# Mutating a minibinder against an immunity protein 35 domain

The target is an immunity protein 35 domain-containing protein from Bacteroidota.

Target sequence: MITVEQARDIALAELARALPKYDFVLLDDETVTMPYGWIFWYNTRKYLETGDIMASTPGNAPFVVERSDGRIHYLPTGVPFPEALRKVERIIEAR

Starting binder: MSKIKKERVKFWVRQLLENMEKRQEKYKGDKGKFDEEFIKEFIEKYFGSKNAEEFLEAVLKKVKKEKIKDIDKLVDAIVDVFFEYYPESEQ

Predicted complex (target, then binder):
């Protein structure tokens, strides 16, 4: 089991590892807490600070950090959030 | 088991509504709490699909008819309509 602080650190490390081109920050006000983990959203620091859509990146897949071990699951893009989350939840439940 | 899916959906719907409400309070203050524009923005952001217009209209109709003004009732309304339009059983 990990804490929310550990999950947040994992999420920040993932942004730095997988998406280093942009200055991505977590959108902390949008984080959702679930029994199985946390759902994180992100975008550029400039977009968060200015609201300038030209600073934002489109198609940012949110991701789950599992409470049990910190494993990361990106939500599939191209489908509505409820469907995307359900797919991830089934993967987590199968483990 | 199927009731567990509905409760899980209510749980994240509530959090997303609370998150959006807090963001709007930060920029707009206490104006327009759960008004039509708030609900439209929420539905378009999280439930967008080819049938989103019908879903949104059904939610707005229920909110107006029942004069929903609190978050618990809004969560119930959104989730009830969602399962009417996307009646997925356990697979």

All structures here are computer models, and every effect on binding is predicted from them rather than measured.

## W12L/L16W/Y46R

What does W12L/L16W/Y46R do to the starting binder, the first parent?

Predicted binding is far weaker. In the parent, Trp12 and Leu16 of helix 1 cover a hydrophobic patch formed by target Val32, Met34, Trp41, Phe81, Pro82 and Leu85, while binder Tyr46 of helix 2 lies against target Phe81. The mutant has no reliable placement. Redistributing bulk and adding charge may spoil the fit, though no single mutation can be blamed.

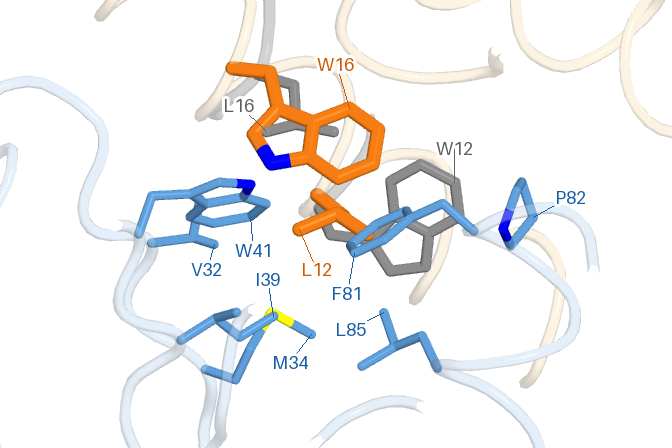
W12L and L16W near target Val32, Met34, Trp41 and Phe81, with old side chains gray, new ones orange and target residues blue. Dashes in these pictures mark polar contacts in a single prediction; the text follows the consensus of the predictions, so the two can differ.

## K5N/R8K/F47Y

How does K5N/R8K/F47Y compare with the parent?

The modelled interface deteriorates sharply, leaving the binder's position uncertain. K5N removes a positive charge near target Arg86 and Arg90. However, binder Arg8 forms salt bridges with target Glu89 and Glu93, which a shorter lysine may not reproduce, and F47Y adds a polar hydroxyl to a ring resting on target Pro82.

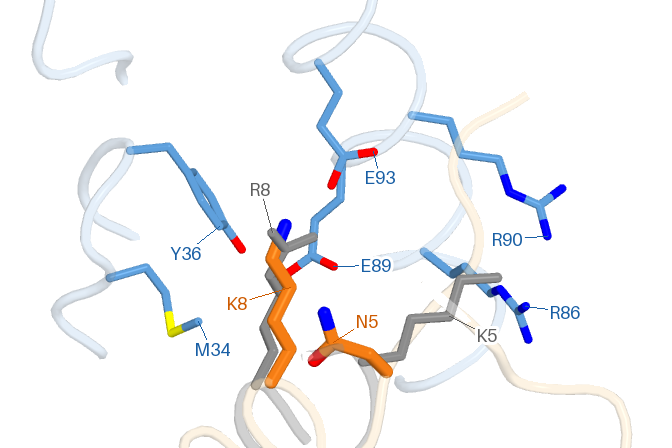
R8K and K5N overlaid on the parent's pose, near target Arg86, Glu89, Arg90 and Glu93.

## K5F/N51K

Does K5F/N51K help or hurt?

It is expected to hurt. Binder Phe5 lies against target Arg86, replacing a lysine that faced like charges, and binder loop position 51 has no lasting contact before or after. New packing also appears at target Trp41 and Pro80, so the contacts do not explain the loss.

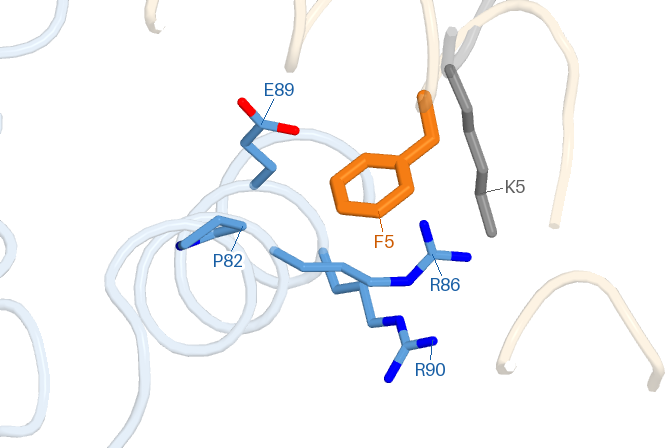
K5F beside target Pro82, Arg86, Glu89 and Arg90.

## N19D/F82I/Q91L

What follows from N19D/F82I/Q91L?

The modelled interaction gets much weaker, with no dependable bound structure. Binder Asn19 hydrogen-bonds to the backbone of target Asp29 and Glu30. Aspartate lacks the amide donor and brings negative charge to an acidic spot, a plausible cost. The mutant also loses the binder Phe82 ring from against target Pro82, while binder Gln91 only grazes target Arg90 in the parent.

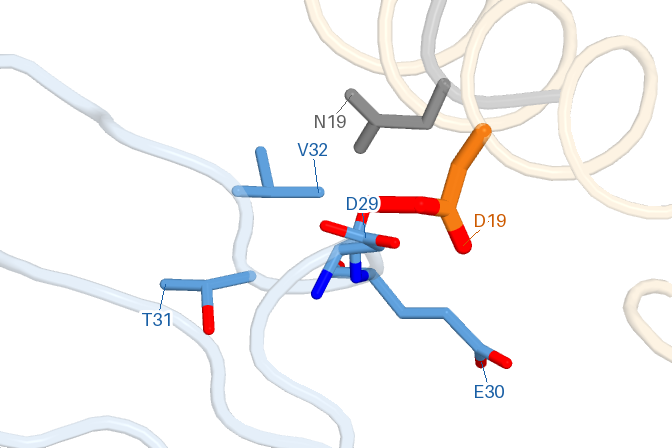
N19D next to target Asp29, Glu30, Thr31 and Val32.

## F11H/R23H/K45Y

How does the binder fare with F11H/R23H/K45Y?

These mutations are predicted to impair binding severely, and no clear pose emerges. Binder Arg23 and Lys45 both form salt bridges with target Glu30, and neither replacement is normally charged. Losing that pairing probably matters, although histidine may also be too polar where binder Phe11 meets target Met34 and Pro35.

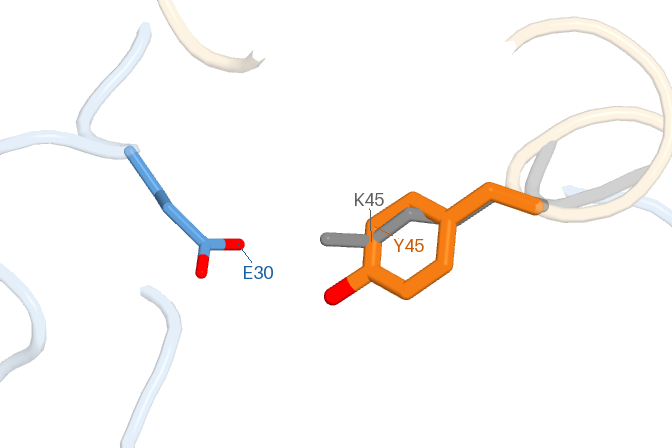
K45Y overlaid on the parent's pose, with target Glu30.

## Q15E/R23Q/F47V

What is the effect of Q15E/R23Q/F47V?

Predicted binding falls steeply, and the mutant cannot be placed with confidence. Binder Gln15 rests on target Val32 and Thr33 and hydrogen-bonds to the latter's backbone. Making it acidic while neutralizing binder Arg23 probably suits the region around target Glu30 poorly. Valine at binder position 47 also offers target Pro82 less surface.

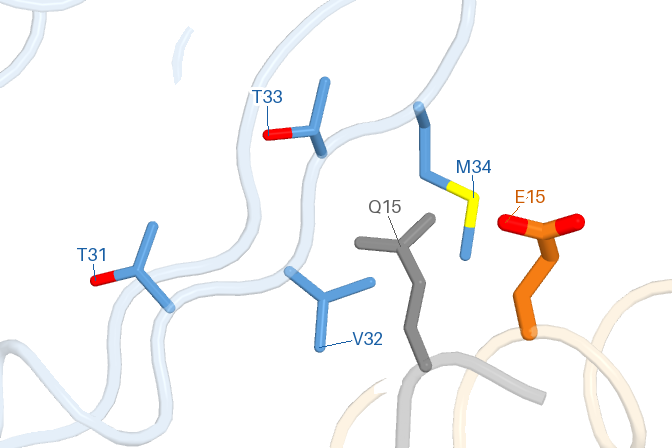
Q15E alongside target Thr31, Val32, Thr33 and Met34.

## R8Q/F11V/N19A

What happens when R8Q/F11V/N19A shortens side chains along helix 1?

The modelled interface deteriorates badly, and its geometry becomes uncertain. The binder gives up the charge that pairs with target Glu89 and Glu93, the ring against target Met34 and Pro35, and the amide that bonds to the target backbone. Any of these losses could contribute.

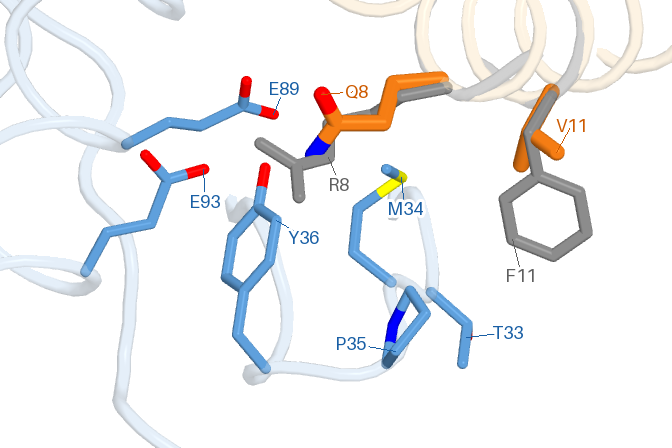
R8Q and F11V overlaid on the parent's pose, near target Met34, Pro35, Glu89 and Glu93.

## Q15W/L16W/E88D

Which way does Q15W/L16W/E88D move the prediction?

The modelled interaction gets far weaker, without a trustworthy pose. Binder Gln15 and Leu16 both sit against target Val32, and neighboring tryptophans may be too bulky there. Q15W also removes the amide that bonds to the backbone of target Thr33. Binder Glu88 only brushes target Arg86, making it a less likely cause.

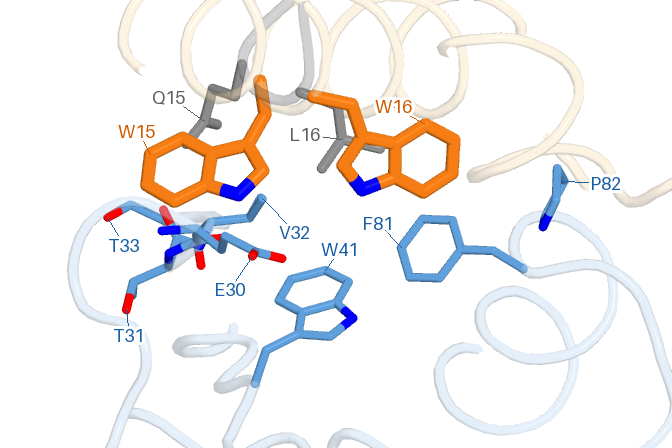
Q15W and L16W overlaid on the parent's pose, near target Val32, Thr33, Trp41 and Phe81.

## N19P/K26T/E88K

How does the interface respond to N19P/K26T/E88K?

This set is expected to hurt greatly, and the binder finds no convincing position. Proline cannot make binder Asn19's hydrogen bonds to the backbone of target Asp29 and Glu30, and it may distort helix 1. Binder Lys26 and Glu88 have little or no target contact in the parent, so proline is the likeliest cause.

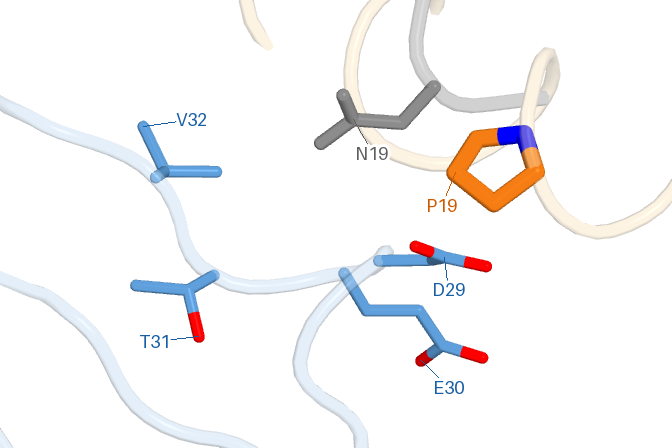
N19P near target Asp29, Glu30, Thr31 and Val32.

## W12F/K45R/Y46F

What comes of W12F/K45R/Y46F?

Predicted binding is about the same, so the parent stays. Binder Phe12 keeps target Met34, Phe81 and Leu85 but lets go of Pro82, which binder Phe46 now touches. Binder Arg45 preserves the salt bridge with target Glu30 and reaches target Trp41. The pose shifts, and keeping the aromatic rings and positive charge seems enough to maintain the interface.

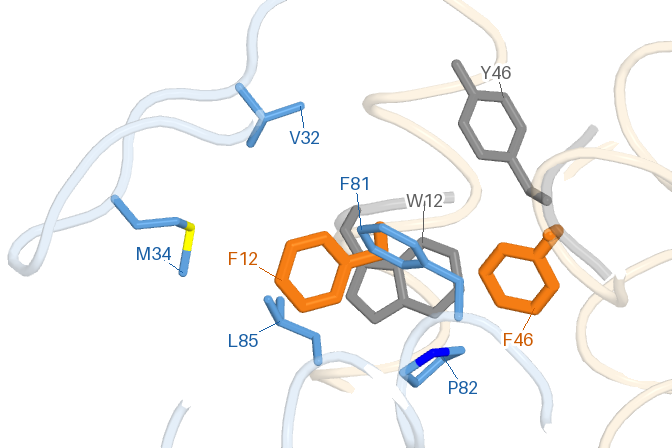
W12F and Y46F near target Met34, Phe81, Pro82 and Leu85, with the parent overlaid on the new pose.

## M1S/F47M/Y86F

What does M1S/F47M/Y86F change?

The modelled interaction gets stronger, and this mutant becomes the parent. Where binder Phe47 touched target Pro82, the flexible Met47 meets target Pro80. Binder Phe86 joins it there, whereas the tyrosine had no stable contact. Binder position 1 stays off the interface.

As the pose shifts, binder Val9 reaches target Pro82, and binder Arg8 loses its salt bridge with target Glu93. Nonpolar cover for the ring of target Pro80 is a plausible source of the gain, but neither F47M nor Y86F is tested alone.

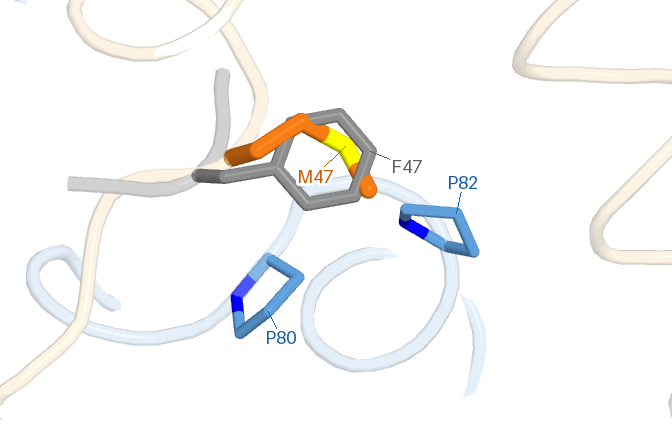
F47M beside target Pro80 and Pro82, with the earlier binder overlaid on the new pose.

## R23S/M47K/S49L

How does R23S/M47K/S49L compare with the new parent?

Predicted binding is much weaker, with no well-defined complex. Serine is too short and lacks the charge to replace binder Arg23, which pairs with target Glu30 and contacts target Tyr47. M47K puts a charge where methionine covers target Pro80, and S49L enlarges a binder loop residue that skims target Gly78 and Pro80. All three could play a part.

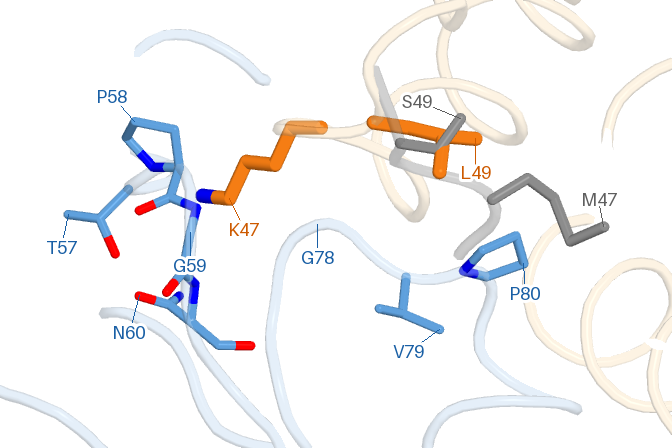
S49L and M47K overlaid on the parent's pose, near target Gly78, Val79 and Pro80.

## E41D/K45E/K50R

Is E41D/K45E/K50R a gain or a loss?

It is predicted to impair binding heavily. Binder Glu41 hydrogen-bonds to target Tyr47 and leans on target Ile53, while the shorter Asp41 holds neither. K45E ends the salt bridge with target Glu30 and probably introduces repulsion. Binder position 50 stays at the fringe of target Gly78, so reach and charge on helix 2 seem the main issues.

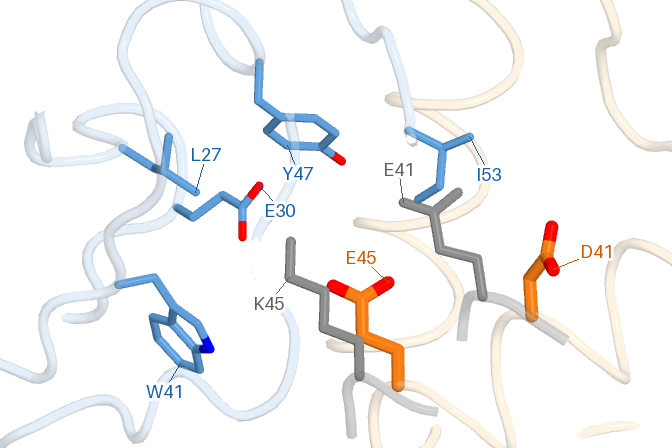
K45E and E41D with target Glu30, Trp41, Tyr47 and Ile53.

## Y46W/N51K/I68V

Where does Y46W/N51K/I68V take the design?

The modelled interface improves, and all three mutations are carried forward. In the parent, Tyr46 hydrogen-bonds to target Glu30 and touches target Trp41. Binder Trp46 instead lies against target Phe81 and Pro82, keeping the backbone-to-backbone hydrogen bond with Phe81.

Binder positions 51 and 68 make no steady contact, which suggests that the broad indole suits this nonpolar surface. The pose also shifts, bringing binder Lys22 against target Asp29, so indirect effects remain possible.

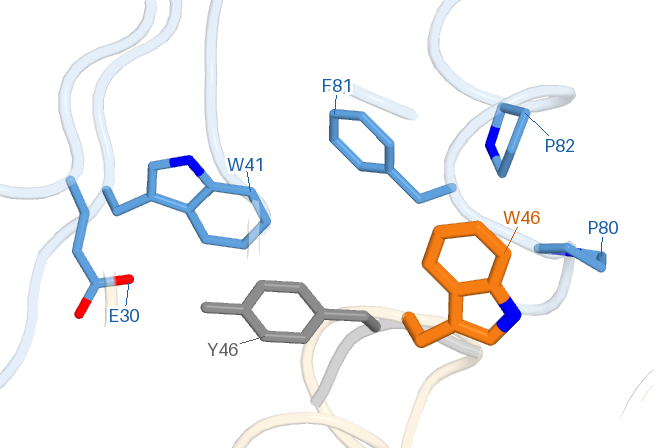
Y46W among target Glu30, Trp41, Phe81 and Pro82.

## W12I/K22Y

What does W12I/K22Y do to this parent?

The modelled interaction gets far weaker, and the docking is unreliable. Binder Trp12 spans target Val32, Met34, Phe81, Pro82 and Leu85, an area that a small, branched isoleucine probably cannot cover. This fits the earlier mutant containing W12L, although replacing binder Lys22 beside the target's acidic Asp29 may cost something too.

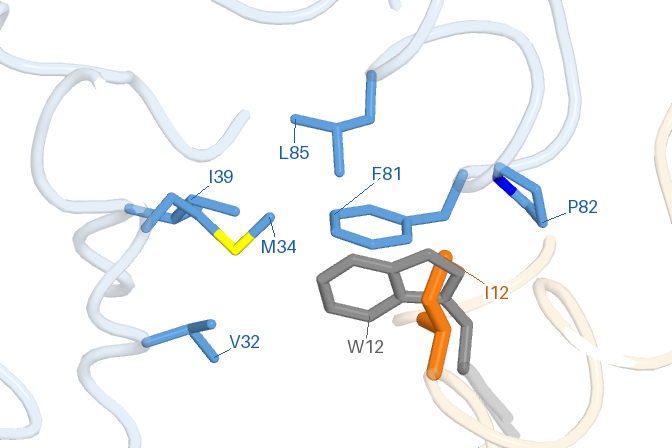
W12I facing target Val32, Met34, Phe81, Pro82 and Leu85.

## L16A/N19H/M47L

How does L16A/N19H/M47L turn out?

It is expected to hurt badly, with no settled binding mode. Alanine probably leaves a gap where binder Leu16 meets target Trp41 and Phe81, and histidine may not reproduce binder Asn19's hydrogen bond to the backbone of target Glu30. Binder Met47 has only marginal contact in this parent, so the role of M47L is less clear.

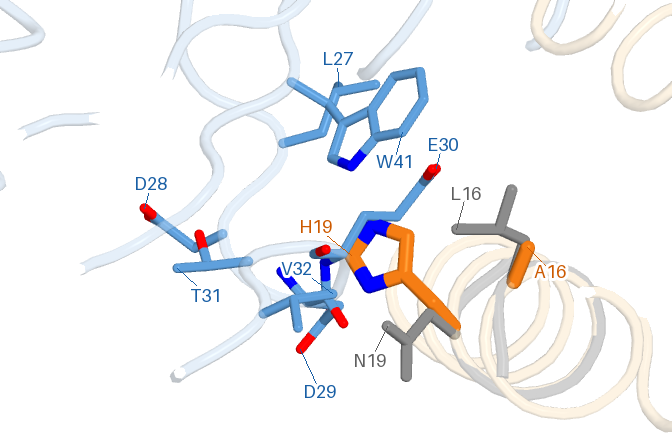
N19H and L16A overlaid on the parent's pose, near target Asp29, Glu30, Val32 and Trp41.

## V9L/W12F/F82W

What results from V9L/W12F/F82W?

Predicted binding is essentially unchanged, and the parent is kept. Binder Phe12 retains target Met34, Phe81 and Leu85 but gives up Val32 and Pro82. The larger Leu9 and Trp82 of the binder both gain contact with target Pro82. The packing is rearranged without any evident net benefit.

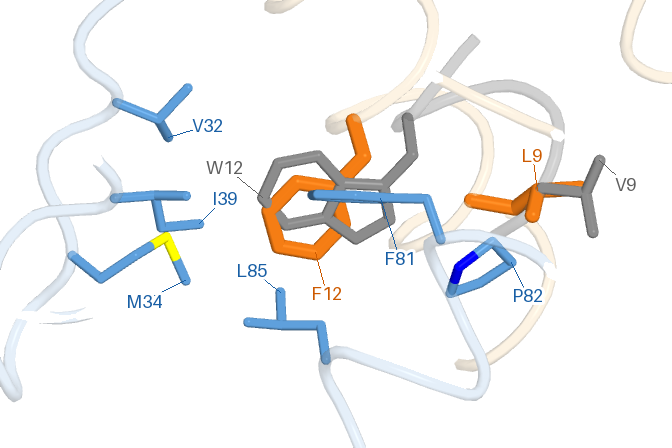
W12F and V9L near target Met34, Phe81, Pro82 and Leu85.

## W12F/S89L

What happens with W12F/S89L?

Predicted binding is stronger, and the mutant replaces the parent. Binder Phe12 again sits on target Met34, Phe81 and Leu85, while binder Leu89 just reaches target Glu83, where serine had no regular contact. Elsewhere, binder Ile4 meets target Pro82, binder Gln15 meets target Val32, and binder Arg23 hydrogen-bonds to target Tyr47.

The smaller ring may let helix 1 settle differently. Yet both other mutants with W12F were neutral, and Leu89 hardly touches the target, so the contacts do not fully explain the gain.

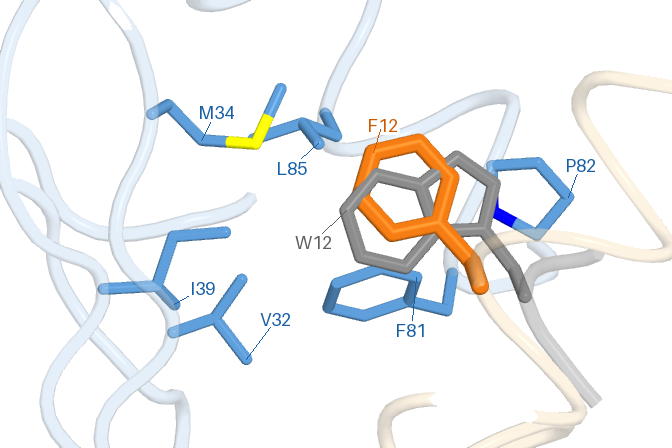
W12F with target Val32, Met34, Phe81, Pro82 and Leu85.

## M1S/W12F/Y46W/F47M/N51K/I68V/Y86F/S89L

This last mutant is the best design overall. Its predicted binding is far stronger than the starting binder's, and its interface is modelled with confidence.

Final binder: SSKIKKERVKFFVRQLLENMEKRQEKYKGDKGKFDEEFIKEFIEKWMGSKKAEEFLEAVLKKVKKEKVKDIDKLVDAIVDVFFEYFPELEQ

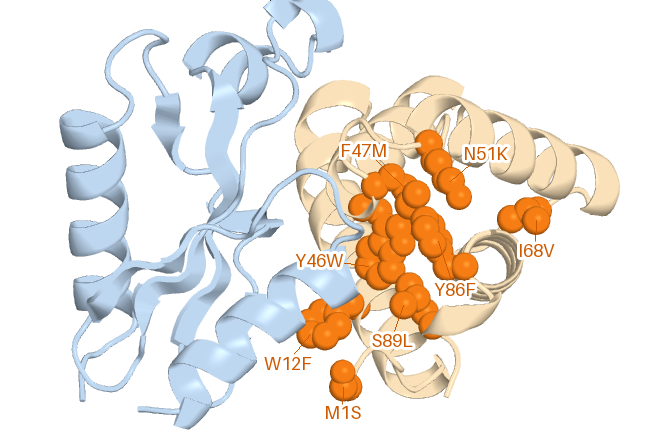
The whole final complex, with the target pale blue, the binder pale orange and side chains that differ from the start as orange spheres.

## What this target wants from a binder

The predictions favor a nonpolar core around target Phe81: an aromatic ring at binder position 12, a medium-sized leucine at 16 and another aromatic at 46, tryptophan in the best design. Beside this core, binder Met47, Phe82 and Phe86 cover target Pro80.

At the target's acidic Asp29 and Glu30, the models favor positive charges and hydrogen-bond donors. Binder Arg23 and Lys45 pair with target Glu30, with arginine apparently tolerated at 45, and binder Asn19 bonds to the target backbone. Around the rim, binder Arg8 pairs with target Glu89, the neutral binder Gln15 rests on target Val32, and binder Glu41 is long enough to reach target Tyr47.

Because the mutations came in groups, the warnings are inferences. The predictions disfavor aliphatic residues at binder position 12, much larger or smaller ones at 16, a shorter acid at 41, charge at 46 or 47, replacement of Asn19, and loss or reversal of the positive charges facing target Glu30.